# Mutating a nanobody against a DUF493 protein

The binder covers a surface of strands, a neighboring helix and loops on a DUF493 domain-containing protein from unclassified Candidatus Omnitrophota. All structures and binding effects here are computed, not measured.

Target sequence: MSERLPSVPKLQFPIICHYRIIAVNRNEISVDIESVLKKFEVKTKLQDGNKSNKSNYLSFGVDINVKSKEEMCKVNSDLLNVEGVKMVL

Starting nanobody: QVQLQESGGGLVQAGGSLRLSCAASGTTDDILQMGWYRQAPGKEREFVATILWNGGTNYADSVKGRFTISRDNAKNTVYLQMNSLKPEDTAVYYCAVFERDEEDEGDFDDYWGQGTQVTVSS

Modelled complex:
Amino acid sequence: MSERLPSVPKLQFPIICHYRIIAVNRNEISVDIESVLKKFEVKTKLQDGNKSNKSNYLSFGVDINVKSKEEMCKVNSDLLNVEGVKMVL
Amino acid sequence: QVQLQESGGGLVQAGGSLRLSCAASGTTDDILQMGWYRQAPGKEREFVATILWNGGTNYADSVKGRFTISRDNAKNTVYLQMNSLKPEDTAVYYCAVFERDEEDEGDFDDYWGQGTQVTVSS
């Protein structure tokens, strides 16, 4: 569960969340991420972000219509459980 | 170059508590995430808890409600408060730091500690 400092008590669901997923550059990483995303209402295709010259990590973007605080936390924890996913921003 | 030193592990009875610490030293200007991972004998290393630069936290389902991650921003030190410990929490606990690469903004460097043993007896 991703917990943040409350700055505004205006979080009303559903809300479209913009996710950046940082993962190792390995075979099937995008397929494994997409498999997790099937459980949620994805609003955009999983998009590759900038790639580094080192190619050690990939950056993916996706928008998800999140229905509750519980689902918001579930998105983060499920993505972080994918082997090779290091950060969900 | 980032160097990590874990401490706080040990032997504890089930139901007990431990507090792990991990101090990051060296060049630590762009730390984006600090976290704890664990590896039990015969198993792969698994995610336990992470904390982002903005204070956001994430927990594995198996530790929610029992473990709390926190950090001291001034010291680049991350902590894991482990309560209600169970024998299945027995593992080597590793601290990890993820840092943005200044020369290649699309890349990240990860640094890992050597680990600290946590053993929970029944």

Numbering runs sequentially along each chain, not by an antibody scheme. Mutations are always in the binder, and each variant is compared with the template, the best design so far.

## G55→Y/F108→L

Does G55→Y/F108→L cost any predicted binding? Yes, binding is lost, and no reliable pose emerges. Binder G55 in CDR2 has no steady contact, while F108 in CDR3 packs against target I22, Y57 and M87. Leucine may cover that hydrophobic patch less well than a ring, though the new tyrosine could also contribute.

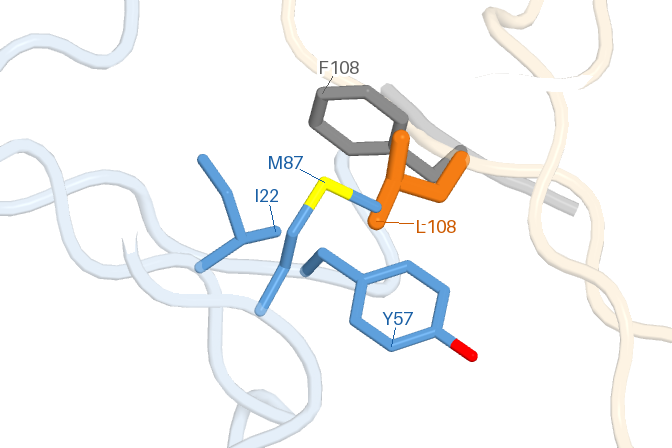
F108→L near target I22, Y57 and M87, with the old side chain gray, the new one orange and target residues blue. The close-ups each come from a single predicted structure, whose polar contacts are dashed; only those that persist from model to model count as bonds in the text.

## N54→D/G56→I/T57→A

Is the binder predicted to bind better with N54→D/G56→I/T57→A? No, far worse. None of these CDR2 residues holds a steady target contact in the template, and the variant cannot be placed with confidence, so contacts do not explain the drop.

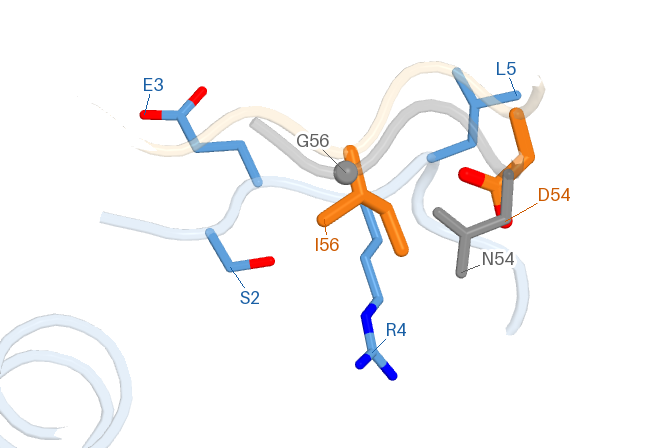
N54→D and G56→I near target S2, E3, R4 and L5, with the variant laid onto the template's pose.

## G56→Y/D110→E

Is G56→Y/D110→E worse than the template in predicted binding? No, it is better, and becomes the template. In CDR2, Y56 hydrogen-bonds to target N76, where glycine made no steady contact. In CDR3, E110 keeps aspartate's hydrogen bond to target Y57, packs against Y57 and K86, and forms a salt bridge with K86. Both longer side chains reach new partners, so either could account for the gain.

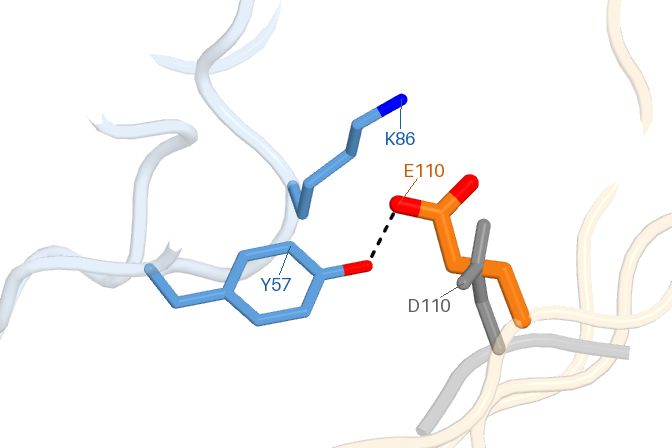
D110→E beside target Y57 and K86.

## G55→N/Y56→L/F108→P

Should G55→N/Y56→L/F108→P count as a predicted gain of binding? No, it loses heavily, and its pose is uncertain. Leucine cannot make binder Y56's hydrogen bond to target N76. Proline removes the F108 ring from the hydrophobic patch and constrains CDR3. Either could matter, as could losing the flexible G55.

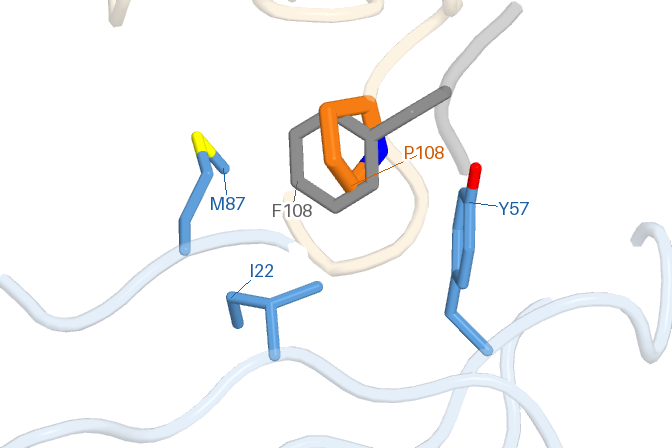
F108→P near target I22, Y57 and M87.

## F108→Q/E110→I

Does F108→Q/E110→I cost anything in modelled binding? Yes, a great deal, with no dependable pose. These CDR3 mutations plausibly mismatch both sites: polar glutamine replaces the ring on target I22, Y57 and M87, and nonpolar isoleucine replaces the acid that pairs with target K86.

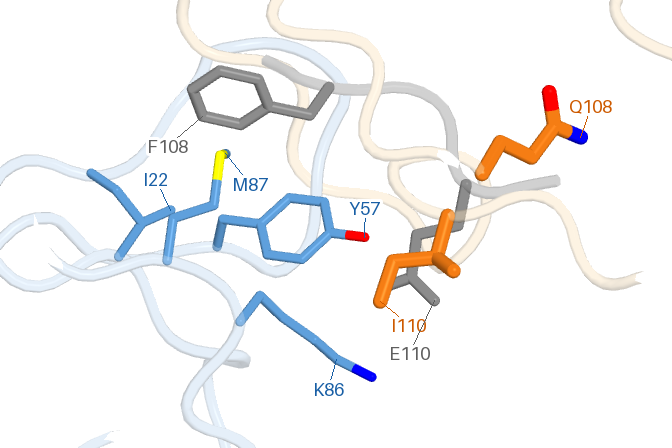
E110→I and F108→Q near target I22, Y57, K86 and M87, with the variant laid onto the template's pose.

## L32→V/L52→Y

Does L32→V/L52→Y improve predicted binding? No, it is much worse, and the binder finds no convincing placement. In the template, L32 in CDR1 rests on target M87, and L52 in CDR2 on target L89. Valine may fall short, or tyrosine may crowd the strand.

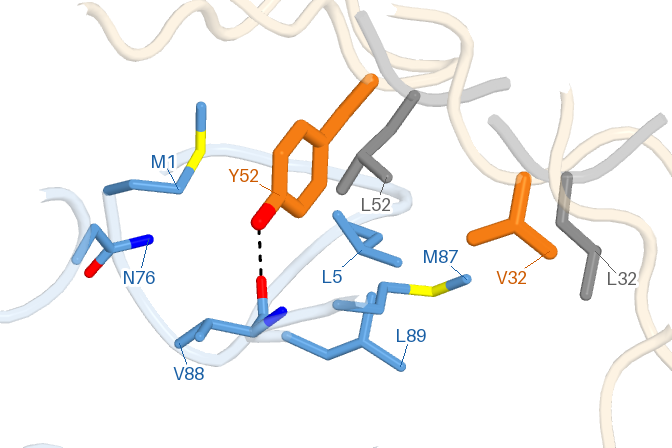
L52→Y and L32→V near target residues including M87, V88 and L89.

## D101→S/D107→G/E110→D

Is D101→S/D107→G/E110→D expected to bind worse than the template? No, it is equivalent, and the template stays. In CDR3, S101 loses the salt bridge to target K54, and G107 only grazes target S52 and S55, where aspartate packed against S52 and K54. D110 keeps the hydrogen bond to target Y57 but gives up the K86 salt bridge. Binder D104 gains a hydrogen bond to target S52, which may compensate; neither salt bridge appears essential.

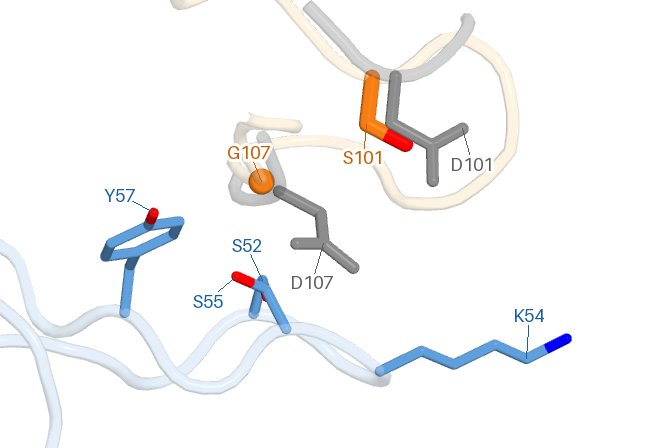
D107→G and D101→S near target S52, K54, S55 and Y57.

## G106→S/D107→Y/F108→Y

Is G106→S/D107→Y/F108→Y a gain-of-binding variant in the model? No, it loses badly and has no reliable pose. In the template, binder G106 brushes target S52, D107 lies against S52 and K54, and F108 covers the hydrophobic patch. Enlarging three consecutive CDR3 residues may spoil the fit, but no single cause stands out.

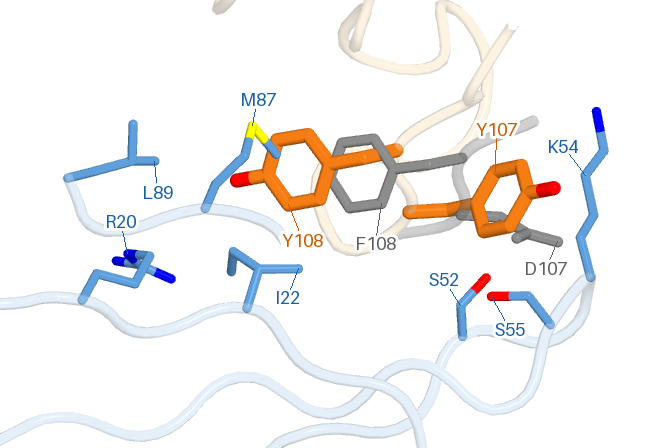
D107→Y and F108→Y near target residues including I22, S52, K54 and M87.

## L52→E/N58→G/D107→K

Does L52→E/N58→G/D107→K carry a predicted binding cost? Yes, binding is lost, and the pose changes. In CDR2, charged E52 abandons the packing on target L89, while G58 loses both the hydrogen bond to target N76 and the packing on L80. Binder K107 leaves target S52 and K54 and just skims N50, K51 and N53. Losing holds on strand, helix and loop together probably explains the shift.

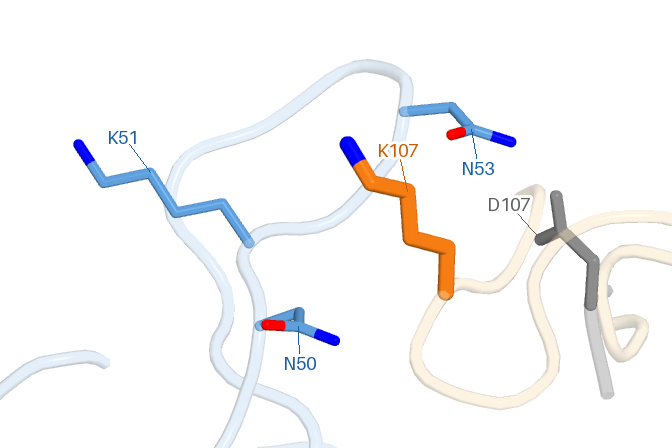
D107→K near target N50, K51 and N53, with the old binder laid onto the new pose.

## D30→G/W53→I/E99→K

Is binding predicted to be better with D30→G/W53→I/E99→K? Yes, better, and this becomes the template. The mutations lie in CDR1, CDR2 and CDR3 respectively, and none makes steady target contact before or after. Elsewhere, binder F98 gains packing on target I22 and Y57, while F108 leaves target M87, and D101 and D107 lose hold of target K54. The benefit seems indirect, perhaps through CDR3 settling differently.

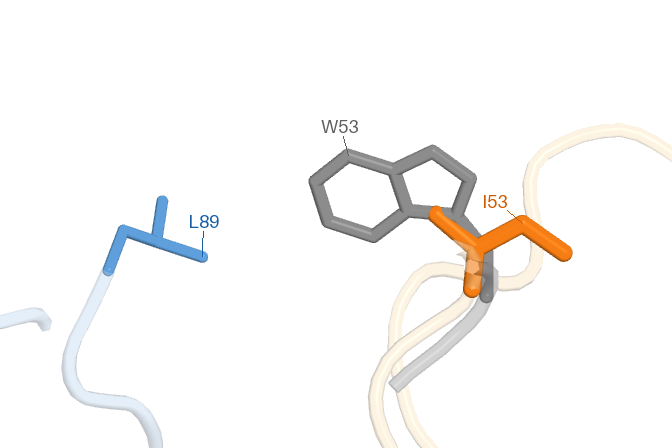
W53→I near target L89.

## T50→L/Y59→N/F98→W

Is T50→L/Y59→N/F98→W worse than the template in computed binding? Yes, far worse, with no trustworthy pose. Binder T50 and Y59 in CDR2 only brush target L80 and S77, respectively, whereas F98 packs against target I22, Y57, K86 and M87. Tryptophan may be too large there, though the CDR2 mutations could share the cost.

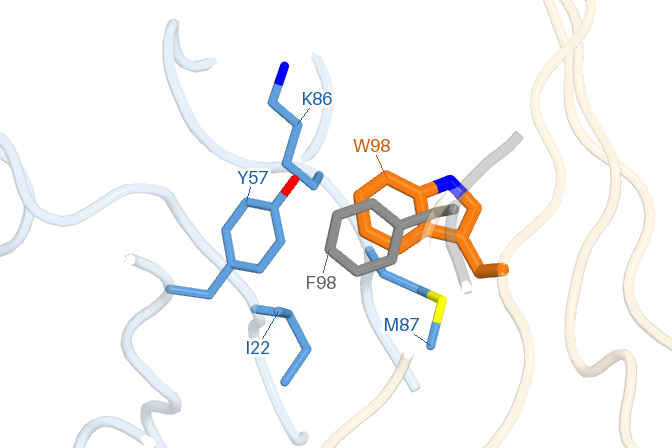
F98→W near target I22, Y57, K86 and M87.

## L52→V/F108→S

Should L52→V/F108→S be considered a predicted gain? No, it is a large loss, and the placement is uncertain. Binder L52 packs on target L89, and F108 on target I22 and Y57. Both shrink, but small, polar serine is the more drastic change and probably leaves the patch poorly covered.

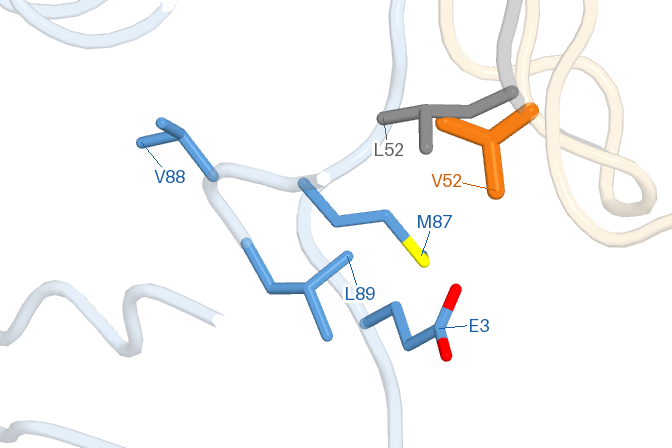
L52→V near target E3, M87, V88 and L89.

## Y56→H/D104→K

Does Y56→H/D104→K cost any predicted binding? No, binding holds, and the template is unchanged. Histidine, another polar ring, preserves the hydrogen bond to target N76. In CDR3, D104 packs against target K54, whereas K104 hydrogen-bonds to that residue's backbone. A backbone partner may be why the charge reversal is tolerated.

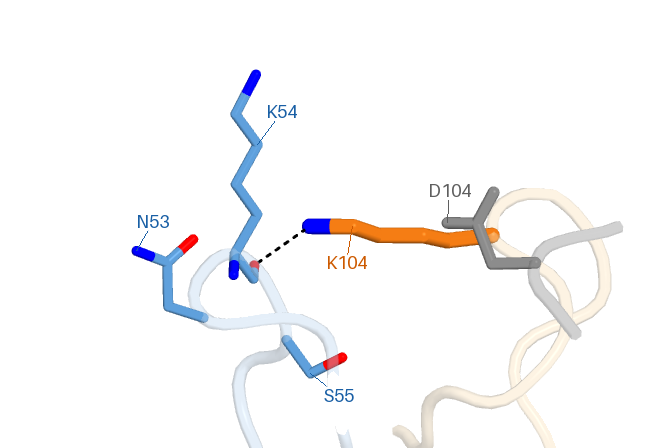
D104→K near target N53, K54 and S55.

## Y56→S/E110→R

Does the model favor binding with Y56→S/E110→R? No, it is far worse, with no credible pose. Serine is probably too short to reach target N76 as binder Y56 does. Arginine replaces E110's salt bridge partner charge with a positive one that may repel target K86.

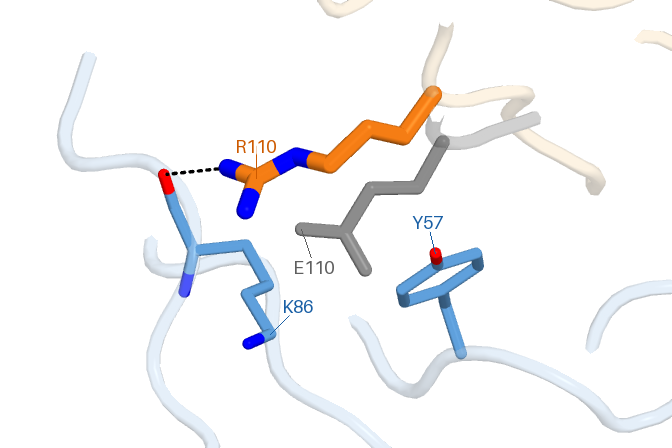
E110→R near target Y57 and K86.

## L52→P/E105→P/F108→Y

Is L52→P/E105→P/F108→Y predicted to be worse than the template? No, it is equivalent, and is not carried forward. Binder P52 loses target L89 and only grazes M87. In CDR3, P105 brushes target S52, where glutamate had no steady contact, and Y108 keeps the packing on target I22 and Y57, so tyrosine can serve here. Binder D101 regains its salt bridge to target K54, while D104 packs on target S52 and hydrogen-bonds to the N53 backbone. These gains may offset the lost L89 contact.

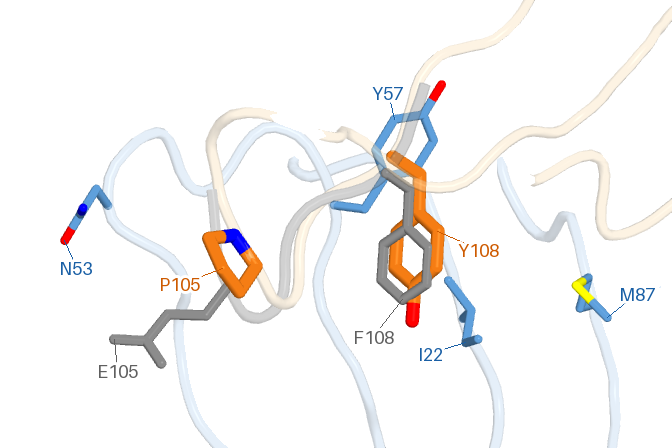
F108→Y and E105→P near target I22, N53, Y57 and M87.

## F98→V/D101→P

Does F98→V/D101→P count as a gain of modelled binding? No, binding falls sharply, and no dependable pose remains. Valine probably cannot span target I22, Y57, K86 and M87 as binder F98 does. Binder D101 has no steady contact in this template, but proline could distort CDR3.

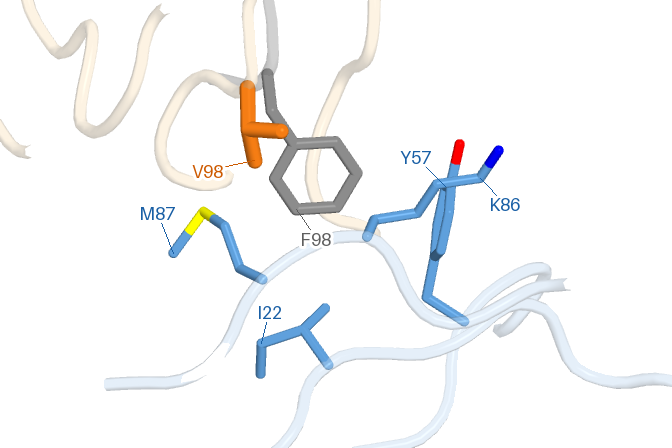
F98→V near target I22, Y57, K86 and M87.

## L32→Y/Y59→W

Does L32→Y/Y59→W cost anything in expected binding? Yes, the loss is large and the pose unresolved. Binder L32 packs on target M87, and Y59 lightly touches target S77. Both mutations add bulk. With valine at 32 also appearing in a losing variant, leucine's size may suit that spot, though neither substitution is tested alone.

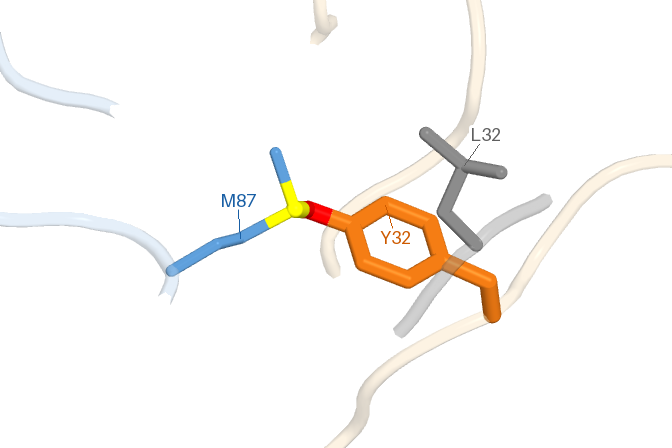
L32→Y beside target M87.

## E105→P/D109→L

Is the binder predicted to bind better with E105→P/D109→L? Yes, better, and the variant becomes the template. In CDR3, P105 again grazes target S52, while position 109 has no steady contact before or after. Binder D104 gains packing on target S52 and hydrogen bonds to the backbones of N53 and K54. Similar D104 contacts appear in the other P105 variant, suggesting that proline shapes the loop, although L109 may contribute.

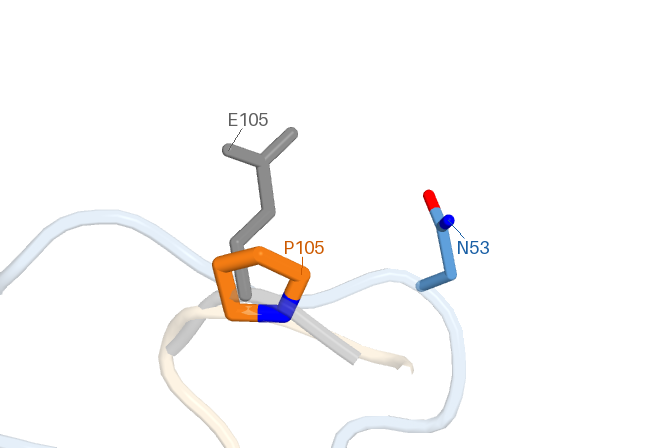
E105→P near target N53.

## What the target wants from a binder

The best design carries D30→G/W53→I/G56→Y/E99→K/E105→P/D109→L/D110→E. It has a confidently modelled interface and is predicted to bind far better than the starting nanobody.

Final sequence: QVQLQESGGGLVQAGGSLRLSCAASGTTDGILQMGWYRQAPGKEREFVATILINGYTNYADSVKGRFTISRDNAKNTVYLQMNSLKPEDTAVYYCAVFKRDEEDPGDFLEYWGQGTQVTVSS

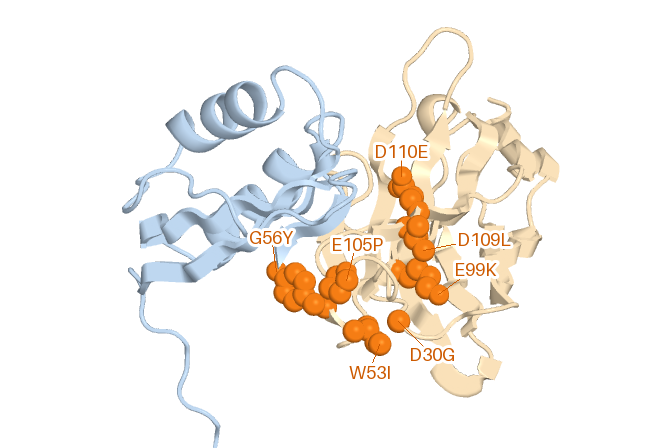
The whole final complex, with the target pale blue, the binder pale orange and side chains that differ from the start as orange spheres.

Every variant combines mutations, so single-position preferences are inferences. On the target's strands, the predictions favor hydrophobic cover: binder F98 over I22, Y57, K86 and M87, phenylalanine or possibly tyrosine at 108 over I22 and Y57, and leucines at 32 and 52 against M87 and L89. An acid at binder 110 suits target Y57 and K86, with glutamate long enough for the salt bridge.

On the helix, they favor a hydrogen-bonding ring, tyrosine or histidine, at binder 56, joining N58 at target N76. Framework F47 packs on target L80 and D61 pairs with target K74, though neither is varied.

Along the target loop from S52 to N56, the favored design uses binder D104 and D107 for hydrogen bonds, many to backbone, with P105 nearby. Individual charges seem more negotiable here, and mutations without direct contacts can accompany gains.

The predictions argue against resizing binder L32 or F98, removing the ring at 108, putting a hydrophobic or positive residue at 110, and stripping L52 and N58 of their contacts together.